# Substitutions in an antibody Fv directed at YwpF

The starting design is an antibody Fv that lies across a group of strands and neighbouring loops in YwpF, a protein from Bacillaceae. The structures and binding effects described here are computed, not measured.

Target sequence: MKTFKIAGFYLAEQDEPQEIELLDGLIINREDDKRSWLIELFVHPKYEELFRELEKREDELKVQVLITHPNNDPALFSARVRELNTLEDGTSVLLEGRLRQMRNEYAKQVLSDLVGKGLSGENLVNTFNTHLKQRKNAPSPSVKET

Starting design: VH: QVQLQESGPGLVKPSETLSLTCTVSGFSGKFAFDHWVRQAPGKGLEWLGVIDTKGNTSYNTPFTSRLTISVDTSKNQFSLKLSSVTAADTAVYYCARWLSLLSYHWGQGTLVTVSS VL: EIVLTQSPDFQSVTPKEKVTITCRASQSVDVLLHWYQQKPDQSPKLLIKHANKLMSGIPSRFSGSGSGTDFTLTINSLEAEDAATYYCQQIHSSQQTFGQGTKLEIK

Modelled complex:
């Protein structure tokens, strides 16, 4: 189990991620057999209603976490709000999540698209591989799938 | 409010097992880290180990062969067992619950004396 | 194991003076270092979390600074009630450790 400081946190439910301004933040890699992570945020009171609405949702949220330094690549998680605590100086929000594998999700989307266009056989394979190679130099895809 | 209370025998004979229980009230969150810390008379704080609500543990290296920490989430309790004690294990034993950035709670401490 | 070494071990200080206590880690702990105050026959009290975040209810004369391996607790204008032993703690590793402590006396 290893604890890290959060340098940034984003809700990535839409095409443009929404930054959540943090007063403080910790992320804990539990290193358990379920590969679970705990994400704890201390946020301004202006975010309390937002997170109370997200807590009511029992489905997973797409979130981006900047671990340790703001210049690091975002780690992408599927997470659920598990607990909120209202305090004098802000709101504590606890999320539980798993690290997403963006390469597999992007590859599945490309494949689905090409099959939908009627590609098959060797043409499908070649076109699929070409798309993956061309995307190696692109920015990471958005986590937005809604 | 969160409150922690240590309970168990205050006197333990050498070579026996020291056993303590911490009862937590005022907090029933699903994610907690529960710690044991001790302090020998006139000495500093010594971290013993941690357990989470799923039963995952980490122990201070010198204690790995003698120490067991367990949790009973249904009773909101966690426990310490330290085997093969000697006079060097005489200390005040603290339980503590550290959930997060903001939840740092300590018990009052209980003195355990190891004496024949 | 991450060893935390505090300095000084003991200091006798006059009220209203500035006091500086240091904590050096044997390897980087980022900012994941806490400062505790302990008075005789009491449980430790968390003063500062994550190197520089003052806990609610702690007087503003306490402050913390540092990152990586070198950390400082500062008490500006010491009060008589500040006579205590002070400990640093790292929480970066699951093998958590405390410094050996610094005892402050008021003269």

Binder residues are marked HC (heavy chain) or LC (light chain) and numbered sequentially along each chain, without an antibody numbering scheme.

HC F31 and F33 cover a hydrophobic patch formed by target I28, L38 and L94. HC L101 rests against target D24, G25 and L26, while HC L102 meets target F42 and L87. HC D52 forms a salt bridge with target R30, and the light chain lies along the target's N-terminal strand. Each variant is made from, and compared with, the best design so far, called the template.

## HC G29->R

HC G29->R is a probable improvement in binding to the target. In CDR-H1, glycine only grazes target E83, whereas arginine forms salt bridges with target E40 and E83. A long, positively charged side chain appears to suit this acidic patch. The variant becomes the template.

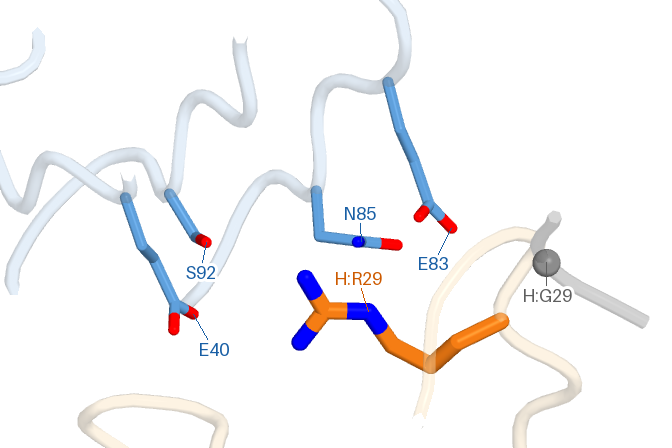
HC G29->R near target E40 and E83, with the old side chain in gray, the new one in orange and target residues in blue. The close-ups each come from a single predicted structure, whose polar contacts are dashed; the description keeps to bonds found in a majority of the models.

## LC L32->W

Built from the template, the LC L32->W variant is predicted to be the weaker binder. The CDR-L1 leucine lies against target T3 and F4. Tryptophan keeps these contacts, reaches target K5 and L26, and hydrogen-bonds to the target T3 backbone. However, LC V31 loses target K5 and LC H50 loses target L26, so the large ring may simply be displacing its neighbours. Leucine stays.

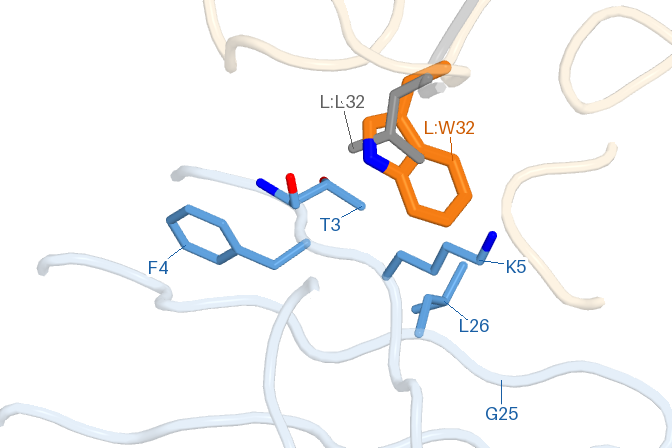
LC L32->W beside target T3, F4, K5 and L26.

## LC H92->L

For the LC H92->L variant, the predicted affinity declines. The CDR-L3 histidine contacts target K2 and F4, and its side chain hydrogen-bonds to the target T3 backbone. Leucine retains only the main-chain bond to that threonine, and elsewhere the bridge from HC R29 to target E40 is lost. The site seems to prefer a ring that can both pack and hydrogen-bond, and histidine is kept.

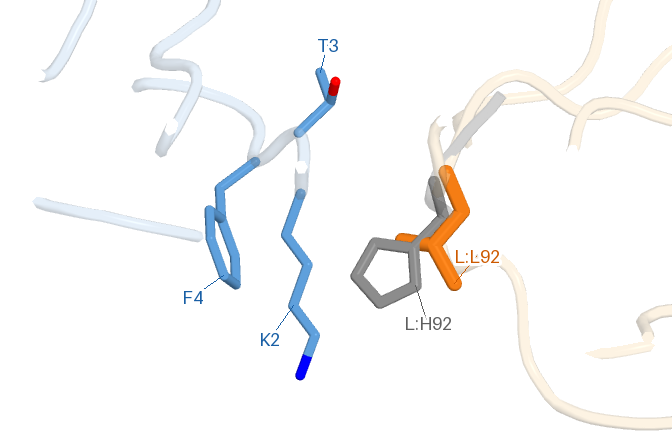
LC H92->L beside target K2, T3 and F4.

## HC S100->L

The HC S100->L variant is predicted to be a far stronger binder than the template. In CDR-H3, serine hydrogen-bonds to target E40. Leucine instead nestles against target I28 and E40, and HC W98 gains contact with target L26. The new packing is an obvious explanation, but removing serine may matter more: burying a hydroxyl strips it of water, a cost that a hydrogen bond does not always repay. The substitution joins HC R29 in the template.

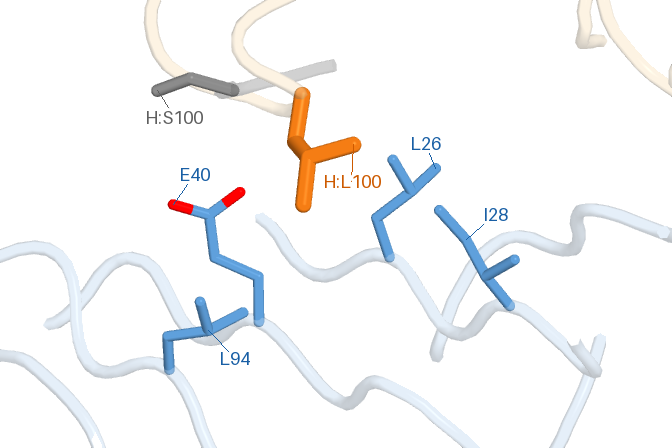
HC S100->L among target L26, I28, E40 and L94.

## HC F31->P

The binder with HC F31->P is expected to underperform the template by a wide margin. The CDR-H1 phenylalanine spans target L38, R82, L94 and E96, whereas proline reaches only the leucines. Nearby, HC F27 loses target N85 and HC K30 loses its hydrogen bond to the target R82 backbone. Proline offers less surface and restricts the backbone, probably unsettling the loop. The template is unchanged.

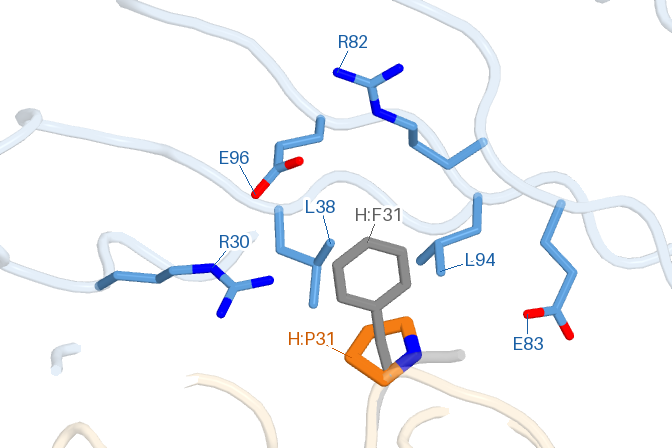
HC F31->P with target L38, R82, L94 and E96.

## HC D52->Y

For the HC D52->Y variant, binding probably deteriorates sharply. The CDR-H2 aspartate pairs with target R30. Tyrosine lies against target R30 and L38 but supplies no negative charge, and HC F31 loses its own contact with target L38. Aromatic packing appears to be a poor exchange for the salt bridge, so aspartate remains.

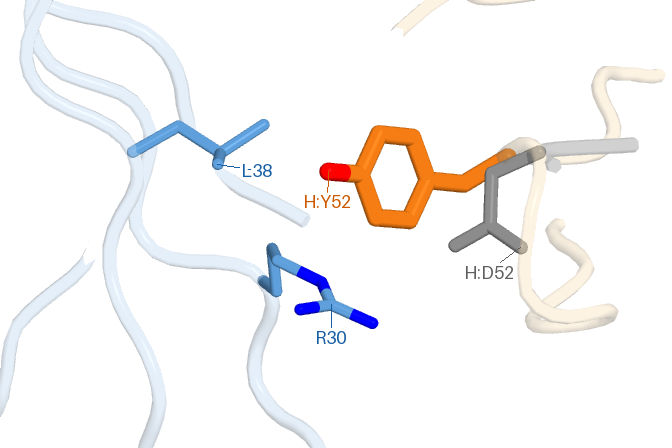
HC D52->Y beside target R30 and L38.

## LC D30->H

LC D30->H is a probable wash for binding. In CDR-L1, aspartate only skims target K5 and T68, while histidine settles against target F4. That ring is already contacted by LC L32 and H92, which may be why covering it further adds little. The substitution is not carried forward.

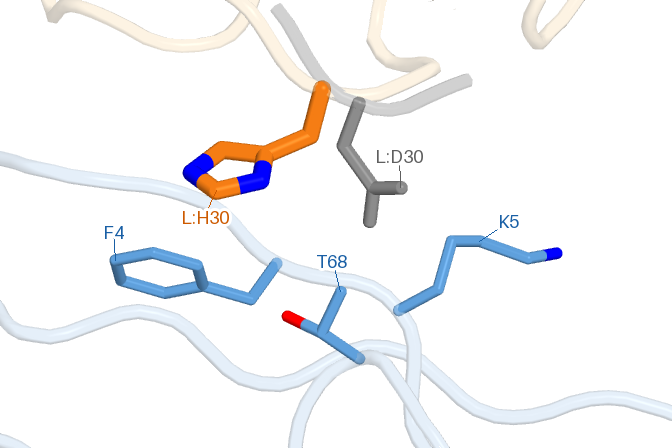
LC D30->H near target F4, K5 and T68.

## HC D52->L

Set against the template, the HC D52->L variant is the weaker binder in the prediction. Leucine branches much as aspartate does, but it is uncharged and makes only glancing contact with target M1 and R30. The salt bridge disappears, as does the packing of HC K54 against target R30. A similar shape seems insufficient without the charge, and the template stands.

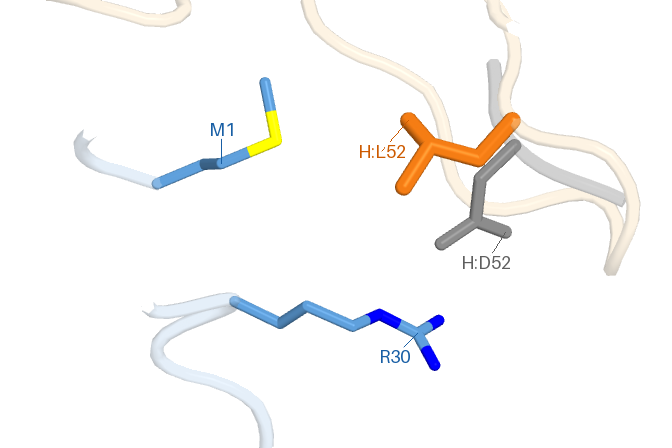
HC D52->L near target M1 and R30.

## HC R29->V

For the HC R29->V variant, the computed affinity declines steeply. Valine gives up the salt bridges to target E40 and E83 and scarcely reaches target E83 and N85. HC F27 also loses target N85, and HC W98 loses target L26 and I28. A short, branched, nonpolar side chain cannot complement the acidic patch and may disturb the surrounding fit. Arginine is retained.

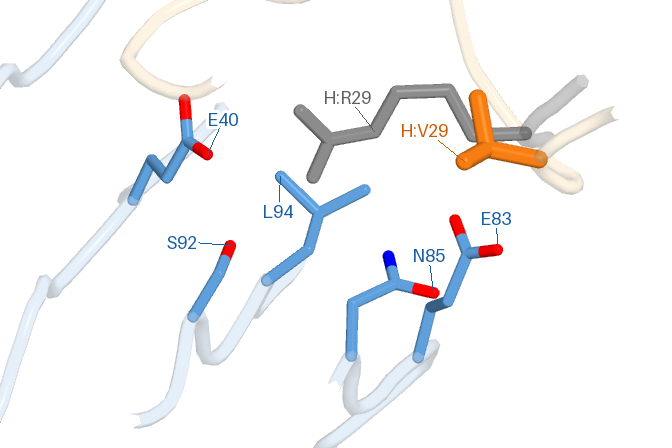
HC R29->V with target E40, E83 and N85.

## HC D52->G

The HC D52->G variant is predicted to be a far weaker binder than the template. Glycine loses the bridge to target R30 and makes no lasting target contact, and it may also loosen CDR-H2. Aromatic, aliphatic and minimal replacements all fare worse here, which points to the carboxylate as the important feature. Aspartate stays.

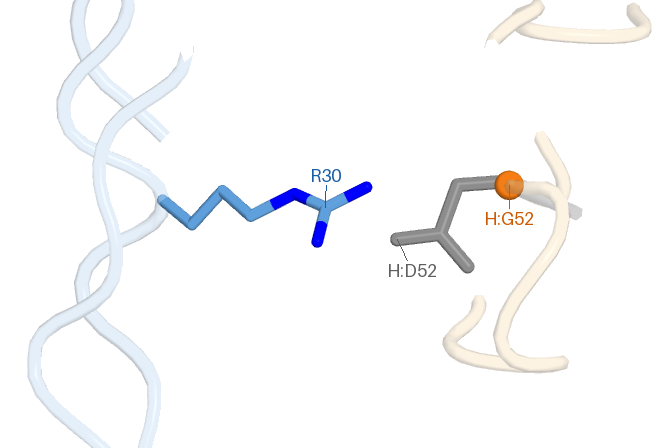
HC D52->G beside target R30.

## HC K54->D

The binder with HC K54->D is predicted to outbind the template. The CDR-H2 lysine forms a salt bridge with target E96 but presses its positive charge close to target R30. Aspartate reverses the arrangement, bridging to target R30 and R82 while sitting near the like charge of target E96. Attraction to the arginines plausibly outweighs that repulsion. HC F31 also gains a backbone hydrogen bond to target E83, although some other CDR-H1 contacts lapse. The template now carries HC R29, D54 and L100.

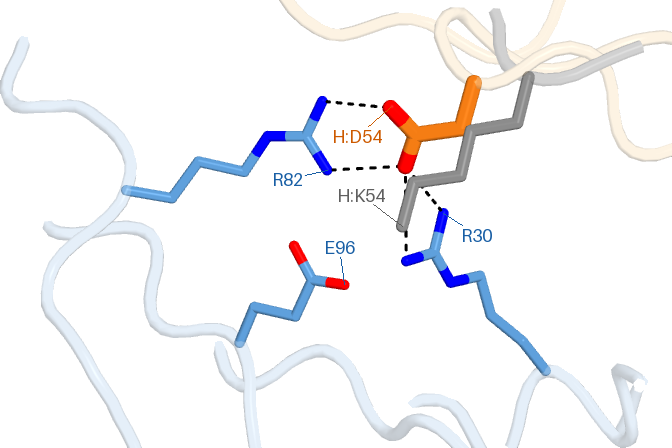
HC K54->D among target R30, R82 and E96.

## HC L100->P

For the HC L100->P variant, binding probably persists about unchanged. Proline keeps leucine's contact with target I28 but not that with target E40. HC L101 picks up target L41, while HC W98 loses target I28. This part of CDR-H3 apparently tolerates a smaller, more rigid residue. With no clear gain, the template keeps leucine.

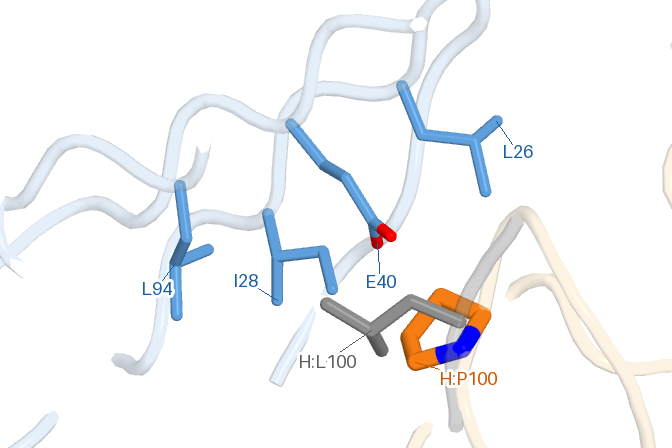
HC L100->P with target L26, I28, E40 and L94.

## LC S94->G

LC S94->G is probably neutral for binding. The CDR-L3 serine touches target M1 and shares a main-chain hydrogen bond with it. Glycine loses the packing but preserves the bond, suggesting that the side chain contributes little. Serine remains in the template.

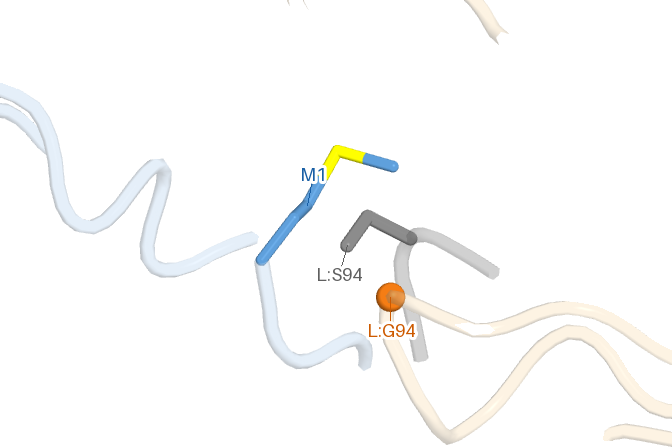
LC S94->G beside target M1.

## HC L100->G

Built from the template, the HC L100->G variant is predicted to bind neither appreciably more strongly nor more weakly. Glycine gives up the packing against target I28 and E40 and merely brushes target L26 and E40, while HC L101 again gains target L41. Since leucine, proline and glycine perform alike, the earlier gain here more likely reflects removal of serine than addition of bulk, although that comparison precedes HC K54->D. Leucine is kept.

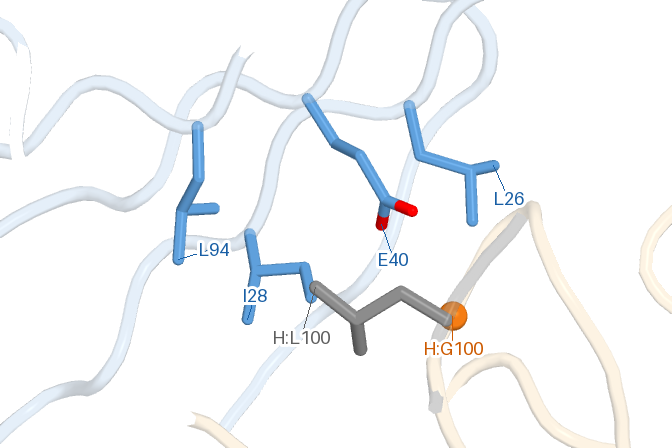
HC L100->G near target L26, I28, E40 and L94.

## HC N56->S

For the HC N56->S variant, the modelled affinity declines. The CDR-H2 asparagine has only marginal contact with target R30 and D32, and serine has none that persists, so direct contacts hardly explain the result. The effect may be indirect: HC D54 loses its bridge to target R82 and now lies near target D32 instead of E96. Asparagine stays.

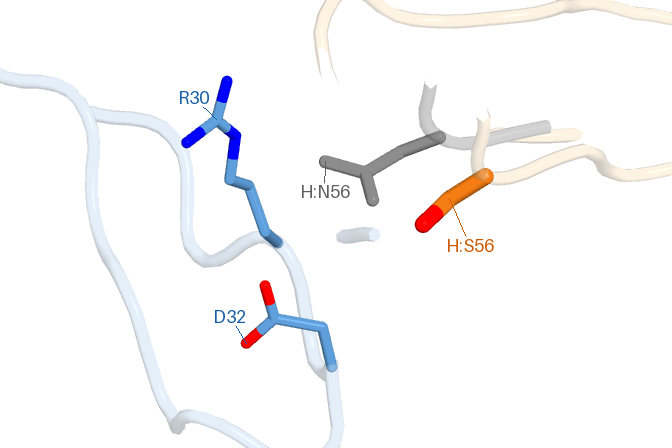
HC N56->S near target R30 and D32.

## HC R29->G

The HC R29->G variant is expected to be a weaker binder than the template. Here arginine pairs with target E40, and restoring the starting glycine leaves only faint contact with target E83. HC W98 also loses target I28. The positive charge thus appears to remain useful alongside the later substitutions, and arginine is retained.

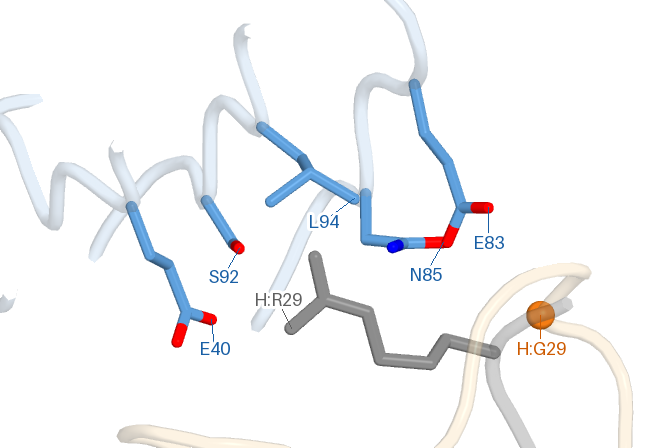
HC R29->G with target E40, E83 and N85.

## HC G29->R + K54->D + S100->L

The best design in the series combines HC G29->R + K54->D + S100->L with the unchanged light chain. It is predicted to bind far better than the starting design, and its interface is modelled with confidence.

Final design: VH: QVQLQESGPGLVKPSETLSLTCTVSGFSRKFAFDHWVRQAPGKGLEWLGVIDTDGNTSYNTPFTSRLTISVDTSKNQFSLKLSSVTAADTAVYYCARWLLLLSYHWGQGTLVTVSS VL: EIVLTQSPDFQSVTPKEKVTITCRASQSVDVLLHWYQQKPDQSPKLLIKHANKLMSGIPSRFSGSGSGTDFTLTINSLEAEDAATYYCQQIHSSQQTFGQGTKLEIK

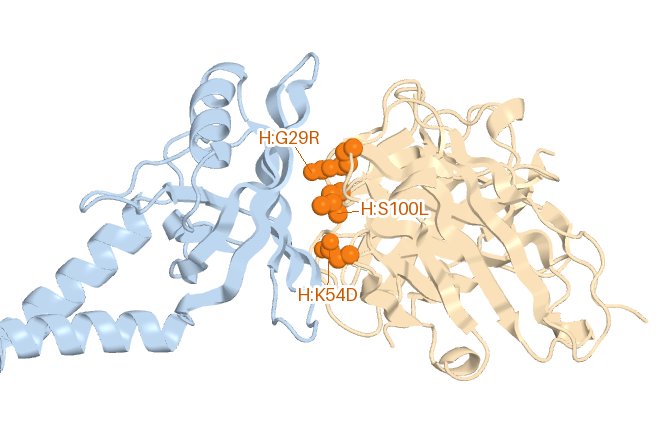
The whole final complex, with the target in pale blue, the binder in pale orange and the side chains that differ from the start as orange spheres.

## What YwpF wants from a binder

The predictions favor charges matched to their local surroundings: arginine at HC 29 facing target E40, aspartate at HC 52 facing target R30, and aspartate at HC 54 between target R30 and R82. Asparagine is preferred to serine at HC 56, perhaps because it supports this arrangement.

They also favor hydrophobic cover over the target's strands, notably an aromatic ring at HC 31 against target L38 and L94. HC F33, W98, L101 and L102 extend that cover over target L26, I28 and L87 in the model, although no variant tests them. HC 100 accepts leucine, proline or glycine. Along the target's N-terminal strand, histidine is favored at LC 92 and leucine at LC 32, while LC 30 and LC 94 tolerate the substitutions tried.

The predictions argue against serine at HC 100, lysine at HC 54, proline at HC 31, leucine at LC 92, tryptophan at LC 32, and removal of the charge at HC 29 or HC 52.